# Fitting a minibinder to a radical SAM protein

How does a small protein settle on a surface that mixes greasy side chains with charged and polar ones? Covering the greasy groups pays, but taking water from the others costs energy unless they find new partners. That is the problem posed by this site on a radical SAM core domain-containing protein from Bacteroidota. Every structure here, and every rise, fall or tie in rank, is computed rather than measured.

The target sequence, possibly one domain of the protein: MQGLIFNIKRYSIHDGPGIRVTFFMKGCPLSCWWCHNPEGISMERETIVQTRRVEEKEFSCNEEVGKDCSIGNIIDILEKDRIFLQQSHGGVTFSGGEPMMQFEFLLEALKACKANGYHTAVDTSGFSTPENYKAVMPFTDLFLFDIKQLDNLKHLEYTGVENSGILDNLKMILKSGKDVMIRIPVIPGKNDDADNLSSARELLSGLKCENLKKICLLPFHKIGKSKYRKFGISYRMNDTEQPSPERMRELKEFFSETGIKVKIGG

The starting binder, 72 residues long: DDELLEFLEYLLENHDDDDDARAILRVLYRLFPSANSSDGDHGSFSTFSREEIRDAAEEILEELIEELFRRN

Predicted complex (target, then binder):
């Protein structure tokens, strides 16, 4: 069984606890304006033109985005890094676009990782069927779960999908007792208005439980713009600046009112 | 090796209030054989050269430093 992966990040410290290996899977049903991984939107392999410079020479070459990865390939990579994962209480993270878009591969990958003693995390938008989440839950130790916009119309506008099913899935996962870390991308002018922030804080206060481990506030970065150009995708964040460190500290205090631990960054 | 260990000790002393960062830094510190002598070897590191461990530790540390300074 093969999955389509566009990147593998070894020694990752931003994709869950400890030191992890993160597999970035292609396919995403969302079209978020601020997406950092536009290479993960399509379920198809893509070819992009790269220009490289070695001092006085420029080279143009094709780069293929998307490679087949077997379950055995995943395990081989993890075994190579086992000591780092073990010693840091880390593991494996499946991220990218939306890992649930490759549901059958993800399920078998999670099973194999658990069978080999690895801590498993899934970085998800929450946009899949409840049945798919129920199927992966026994083999998933931690969900990194995005909350992007609580206003359904704005969520639809900025991401291409409605948020009601996403919020229902979050509640179901929390009720099951599985560990969750909430990830909130902070996007000035899109989701940092007082109404949305207050709605998010109220929601999370109401969902507080032992297995809701942390709220991670992720500042928007412009780095995604250069990736959009490579894929010929329209960039809709032209006038958006990243939030200041001062603003991020203010939001950390704001969300600390939930009684849930809050962290700036992943 | 000695320069990297000195820097790790500096970071541990100057970020004692960040539990996540300290956990990662302590793991990096344990992975250097020169810091802890050879009596701690359990064969797990015998599949890695000292150069491979150093390269991995430097990569992890670079990303951690960027995160720590970006938050401030």
């Amino acid at each position: 069984m093969q999955g389509l992966i566009f990147n593998i990040k070894r020694y990752s410290i931003h994709d869950g606890p400890g030191i992890r290996v993160t597999f970035f899977m292609k396919g995403c049903p969302l079209s978020c304006w601020w997406c950092h991984n536009p290479e993960g939107i399509s379920m198809e392999r893509e070819t992009i033109v790269q220009t490289r410079r070695v001092e006085e020479k420029e080279f143009s070459c094709n780069e293929e985005v998307g490679k087949d990865c077997s379950i055995g390939n995943i395990i081989d990579i993890l075994e190579k890094d086992r000591i780092f994962l073990q010693q840091s209480h880390g593991g494996v993270t499946f991220s990218g676009g939306e890992p649930m878009m490759q549901f059958e591969f993800l399920l078998e990958a999670l099973k194999a990782c658990k069978a080999n003693g690895y801590h498993t995390a899934v970085d998800t938008s929450g946009f899949s069927t409840p049945e798919n989440y129920k199927a992966v839950m026994p083999f998933t130790d931690l969900f990194l779960f995005d909350i992007k916009q609580l206003d359904n119309l704005k969520h639809l506008e900025y991401t291409g999908v409605e948020n009601s099913g996403i919020l229902d899935n979050l509640k179901m996962i929390l009720k099951s007792g599985k560990d969750v870390m909430i990830r909130i991308p902070v996007i000035p002018g899109k989701n940092d208005d007082a109404d949305n922030l207050s709605s998010a804080r109220e929601l999370l206060s109401g969902l507080k439980c032992e297995n809701l481990k942390k709220i991670c506030l992720l500042p928007f970065h412009k780095i995604g713009k250069s990736k959009y150009r490579k894929f010929g995708i329209s960039y809709r964040m032209n006038d958006t600046e990243q939030p200041s460190p001062e603003r991020m500290r203010e939001l950390k205090e704001f969300f600390s009112e939930t009684g849930i631990k809050v962290k700036i960054g992943g | 090796d000695d320069e990297l260990l000195e820097f790790l000790e500096y970071l541990l002393e100057n970020h004692d209030d960040d539990d996540d960062a300290r956990a990662i830094l302590r793991v990096l510190y344990r992975l250097f054989p020169s810091a802890n002598s050879s009596d701690g070897d359990h064969g797990s590191f015998s599949t890695f050269s000292r150069e491979e461990i150093r390269d991995a530790a430097e990569e992890i540390l670079e990303e951690l430093i960027e995160e720590l300074f970006r938050r401030n």

The start has no reliably predicted placement on the target. Each candidate makes two replacements in the binder and is compared with the working design, the best so far.

## The binder's helices and the loop between them

What happens with F45T in the loop and I60K in helix 3? The candidate ranks lower. Two hydrophobic side chains become polar or charged, but neither version docks reliably, so contacts cannot explain the drop.

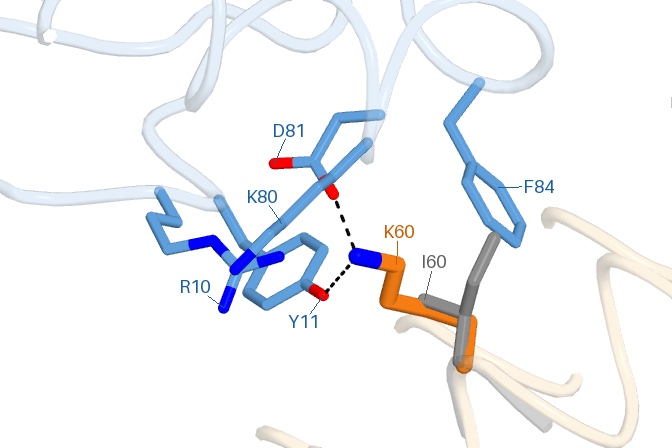
I60K near target R10, Y11, K80, D81 and F84, with the old binder laid onto the new pose; old side chains are gray, new ones orange and target residues blue. Only one of the repeated predictions is pictured each time, with dashes for its possible hydrogen bonds; the text counts only contacts that most of the models share.

What about V27A in helix 2, with S44Y in the loop? This pair ranks higher and becomes the working design. The binder now has a defined placement, with A27 against the target's Q87 and S88, while Y44 makes no lasting contact. Alanine may let the helix approach more closely than valine does, though the two replacements share the credit.

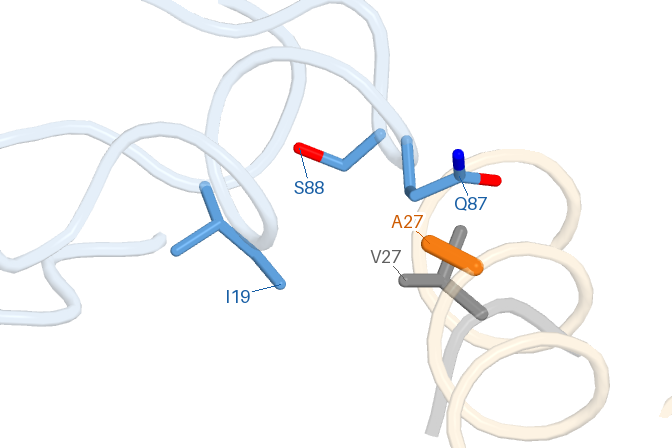
V27A beside target I19, Q87 and S88.

How do A23G in helix 2 and I60T fare? They rank far lower, and the docking becomes uncertain. In the working design, A23 grazes the target's Q87 and S88, and I60 nestles against its Y11, I19 and F84. Glycine tends to loosen a helix, and threonine offers that hydrophobic patch less carbon, so either could be responsible.

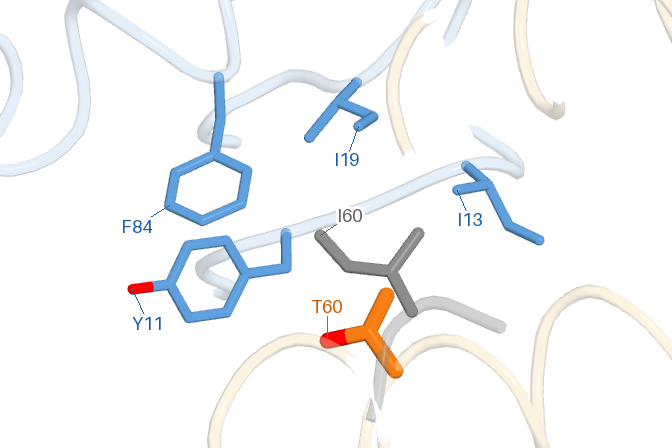
I60T with target Y11, I13, I19 and F84, the variant laid onto the earlier design's pose.

And I60L with E67L, both in helix 3? The rank falls far, with no dependable placement. Leucine keeps isoleucine's greasiness but branches differently. E67L, meanwhile, removes a hydrogen bond to the target's H14 and a salt bridge to its K263, so shape at position 60 cannot take the blame alone.

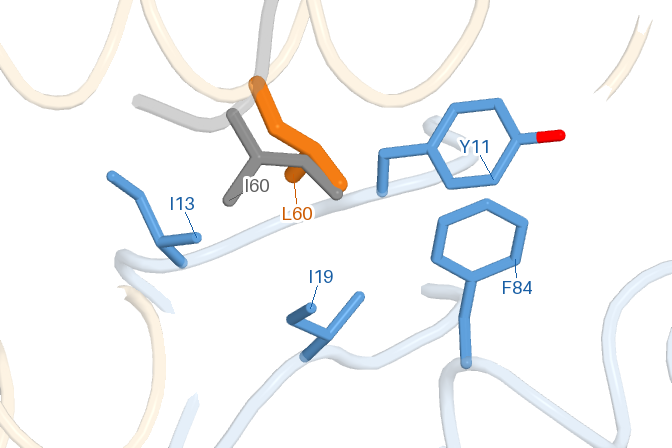
I60L among target Y11, I13, I19 and F84.

## The start of helix 2

What comes of D17S and D19F, where helix 2 begins? The candidate ranks far lower and cannot be placed reliably. D17 lies at the fringe of the target's K261, and D19 forms a salt bridge with it. Removing both acids plausibly weakens the attraction to this lysine, and may also unsettle the helix's first turn.

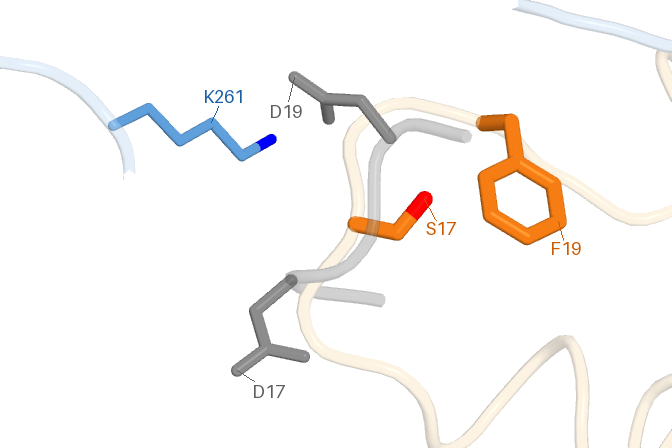
D19F and D17S near target K261, the variant laid onto the earlier design's pose.

Where do D20N and R30L, both in helix 2, leave us? The rank is about the same, so the working design stays. D20 forms salt bridges with the target's K214 and K263; neutral N20 instead rests on its P17 and hydrogen-bonds to the backbone of G18. One polar arrangement may compensate for the other. Either side chain at position 30 only brushes the target's Q87.

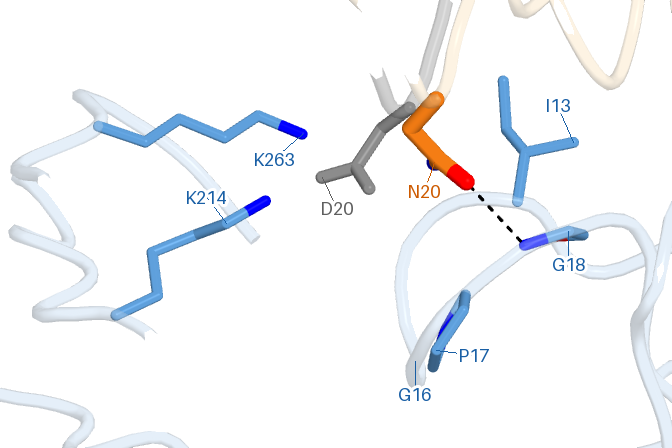
D20N with target I13, G16, P17, G18, K214 and K263.

## The surface around the target's F84 and Q87

What do A27K and the loop replacement F48Y do? They rank far lower, leaving the placement in doubt. Lysine brings length and charge to the spot where alanine meets the target's Q87 and S88. Tyrosine adds a hydroxyl to a ring that lies against the target's K80. Crowding is possible at either position.

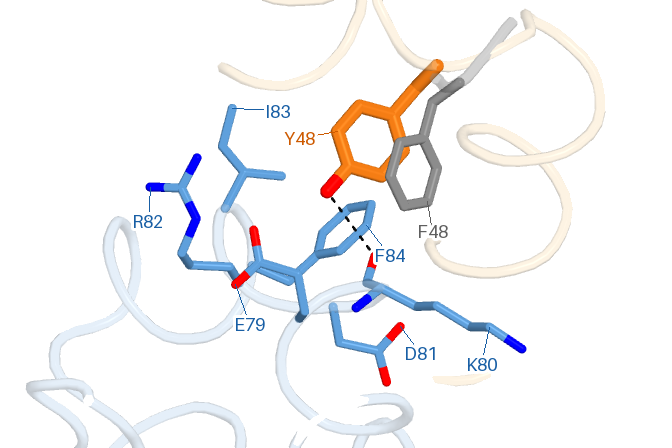
F48Y near target E79, K80, D81, R82, I83 and F84.

How does D19E do alongside A27L? This candidate ranks lower and has no trustworthy docking. Glutamate preserves the charge that pairs with the target's K261, but changes its reach. Leucine is uncharged yet much larger than alanine, which suggests that size matters beside the target's Q87 and S88.

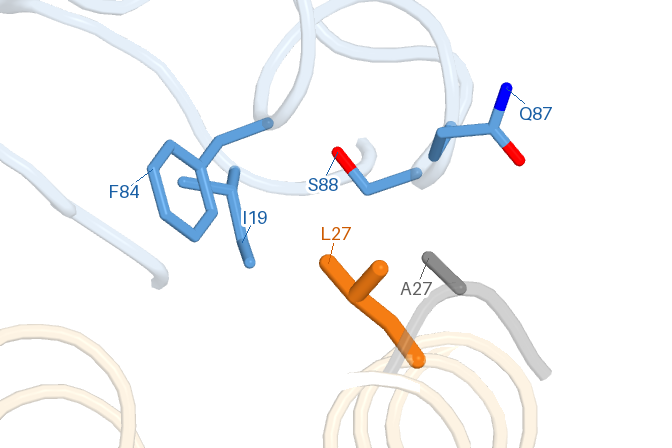
A27L beside target I19, F84, Q87 and S88.

What if A27K is paired with E59I in helix 3? The result ranks far lower, again without a settled placement. E59 only skims the target's Y11, so it has little contact to lose. Every larger residue tried at 27 accompanies uncertain docking, consistent with a tight space, although none is tested alone.

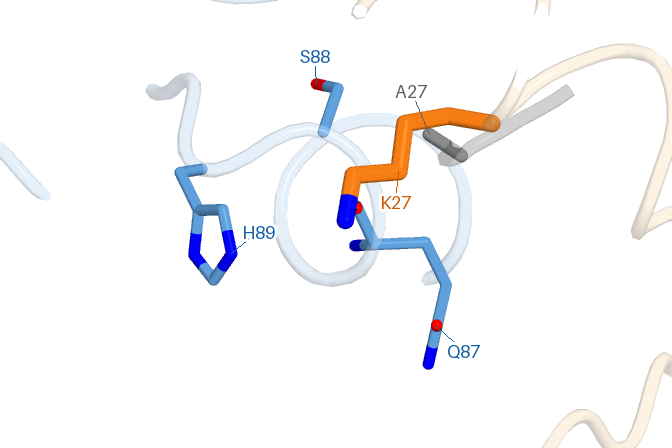
A27K beside target Q87, S88 and H89.

What follows from L31E in helix 2 and N72W at the binder's tail? The pair ranks far lower, and no clear docking remains. L31 lies against the target's I83, F84 and Q87, a largely greasy setting where a carboxylate would probably be costly. N72 hydrogen-bonds to the target's R249 through its backbone, which tryptophan could in principle also do.

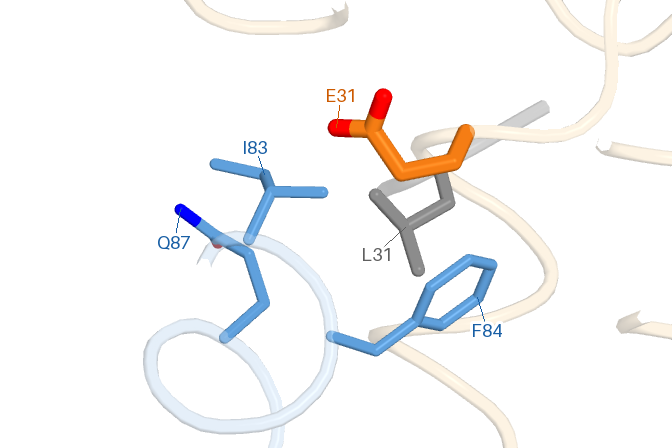
L31E with target I83, F84 and Q87.

How about A56M and R71N in helix 3? Together they rank lower, and the placement is unreliable. A56 fits against the target's Y11 and F84, where methionine may be too bulky. R71 sits near the target's like-charged K263, so removing its charge looks harmless, but the pair hides the separate effects.

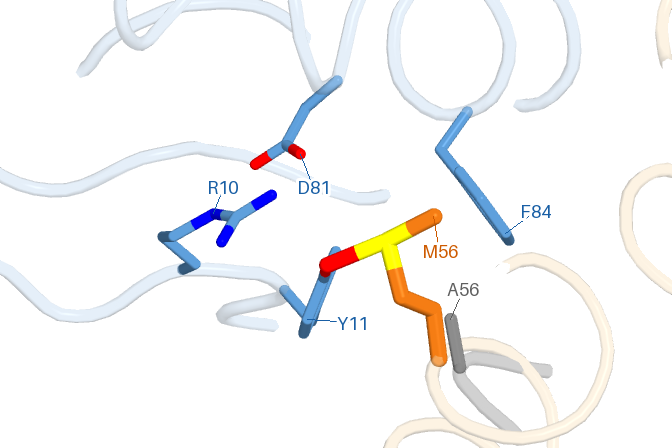
A56M near target R10, Y11, D81 and F84.

What do I24L and L31F make of helix 2? They rank far lower, with no convincing placement. I24 meets the target's I13, G18 and I19, while L31 covers the patch around its F84. Both replacements remain hydrophobic, so we can infer that shape matters in at least one of these spots.

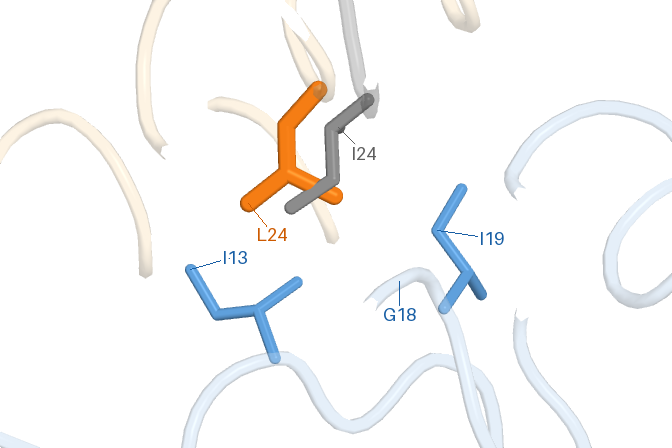
I24L with target I13, G18 and I19.

## Helix 3 and the target's K263

Where does R71N land with its helix 3 neighbour F69E? This candidate ranks higher and takes over as the working design. R71's likely repulsion from the target's K263 is gone. N71 hydrogen-bonds to the target's K252 through both backbone and side chain, and to the backbone of I264, against which it also rests. F69 has no lasting contact, and E69 just reaches the target's R249.

Elsewhere, F48 gains contact with the target's F84 and E67 packs against its K263, while D19 loses its salt bridge and F45 leaves the target's I83. The gain may come from better charge matching, and it makes A56M the likelier cause of the earlier drop.

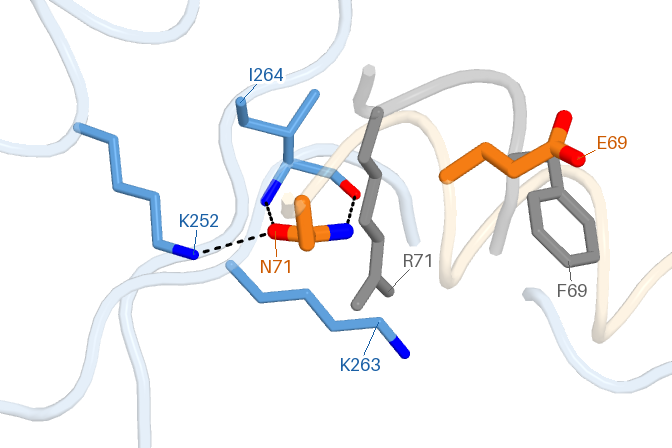
R71N and F69E with target K252, K263 and I264.

What is the effect of A57L and E67Y in the same helix? They rank higher, and both are carried forward. L57 reaches the target's F84, which A57 does not steadily touch. Y67 gives up glutamate's hydrogen bond to the target's H14 and salt bridge to K263, but still lies against that lysine. D20 now packs against the target's K214, and Y44 and F45 against its I83, which L31 leaves. Added packing plausibly outweighs the lost polar bonds.

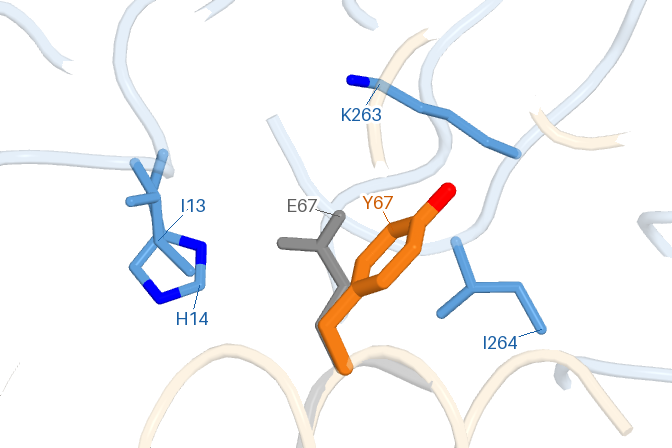
E67Y with target I13, H14, K263 and I264.

## The rim near the target's I83 and Q87

How do A21I and R30H in helix 2 compare? They rank far lower. R30 by now hydrogen-bonds to the side chain and backbone of the target's Q87, whereas H30 only leans on it. Position 21 makes no lasting target contact either way. L31 regains the target's I83, but D20 loses packing on K214, R70 leaves I264, and N71 loses its backbone bond to K252. These distant losses suggest a shift of the whole binder.

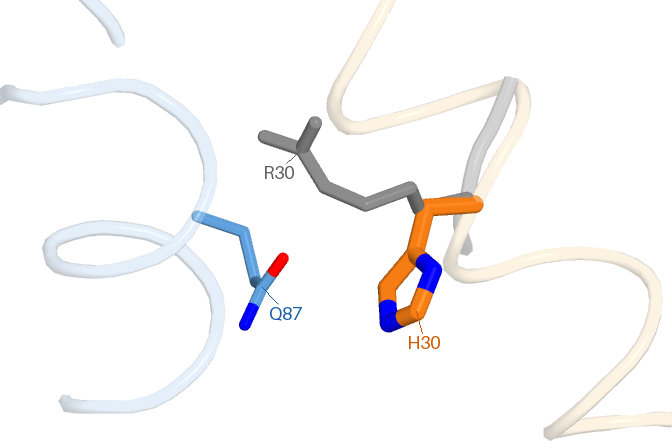
R30H beside target Q87.

What about S34M, at the end of helix 2, with I60S? The rank is lower. M34 reaches the target's I83, which serine does not hold, while R30 and L31 add packing on its Q87 and I83, respectively. But S60 merely grazes the target's Y11 and I13, where isoleucine covers Y11, I19 and F84. The new contacts apparently cannot pay for that gap.

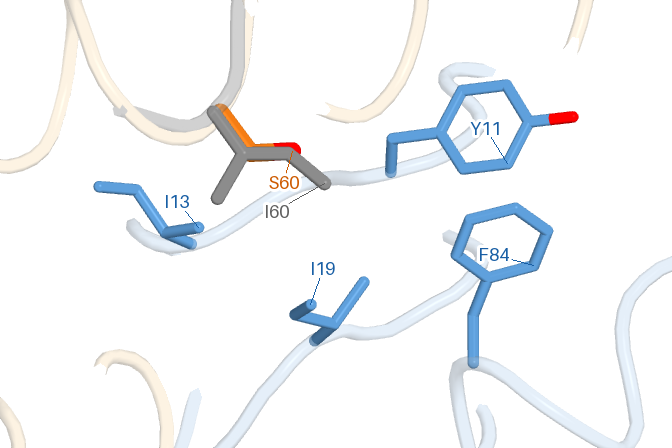
I60S with target Y11, I13, I19 and F84.

And R30M with Y44E in the loop? The rank holds about level, and the working design is kept. M30 loses the hydrogen bonds to the target's Q87, E44 touches its I83 as tyrosine does, and L31 regains I83. Those hydrogen bonds therefore seem dispensable, so their loss alone is unlikely to explain the fall with A21I and R30H.

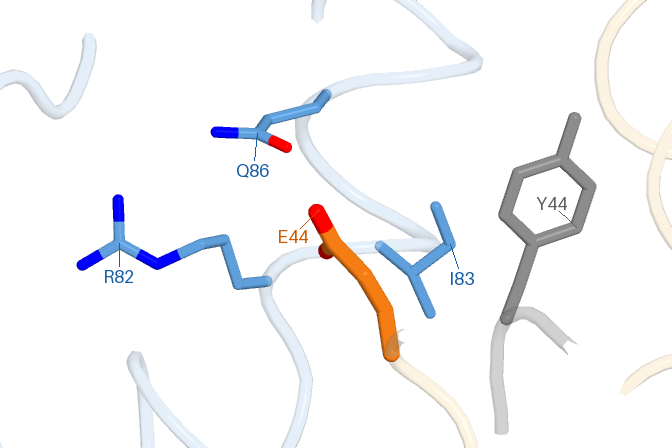
Y44E near target R82, I83 and Q86.

## What this surface asks for

The best design carries V27A, S44Y, A57L, E67Y, F69E and R71N. It ranks far higher than the start, and its interface is predicted with confidence.

Its sequence: DDELLEFLEYLLENHDDDDDARAILRALYRLFPSANSSDGDHGYFSTFSREEIRDALEEILEELIEYLERNN

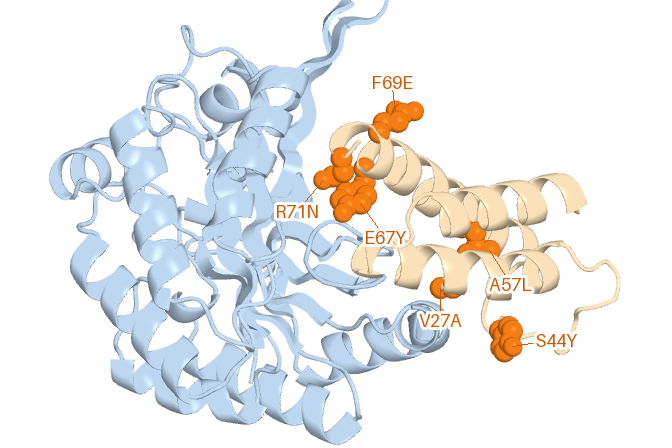
The final complex, with the target pale blue, the binder pale orange and side chains that differ from the start as orange spheres.

Since replacements come in pairs, preferences at single positions are inferences. The predictions favor a closely fitted hydrophobic centre: binder I60 against the target's Y11, I19 and F84, with L31, F45, F48, A56 and L57 also around F84. Binder I24, E63 and L64 cover the target's I13. Positions 27 and 56 appear to need small side chains.

At the target's lysine-rich edge, the predictions favor acidic or neutral polar partners: binder D20 by K214 and K263, Y67 along K263, and N71 by K252 and I264. Binder positions 30 and 44 look more tolerant. The things to avoid are bulk at 27 and 56, polar side chains at 31 and 60, positive charge facing the target's K263, and the assumption that one hydrophobic shape can stand in for another.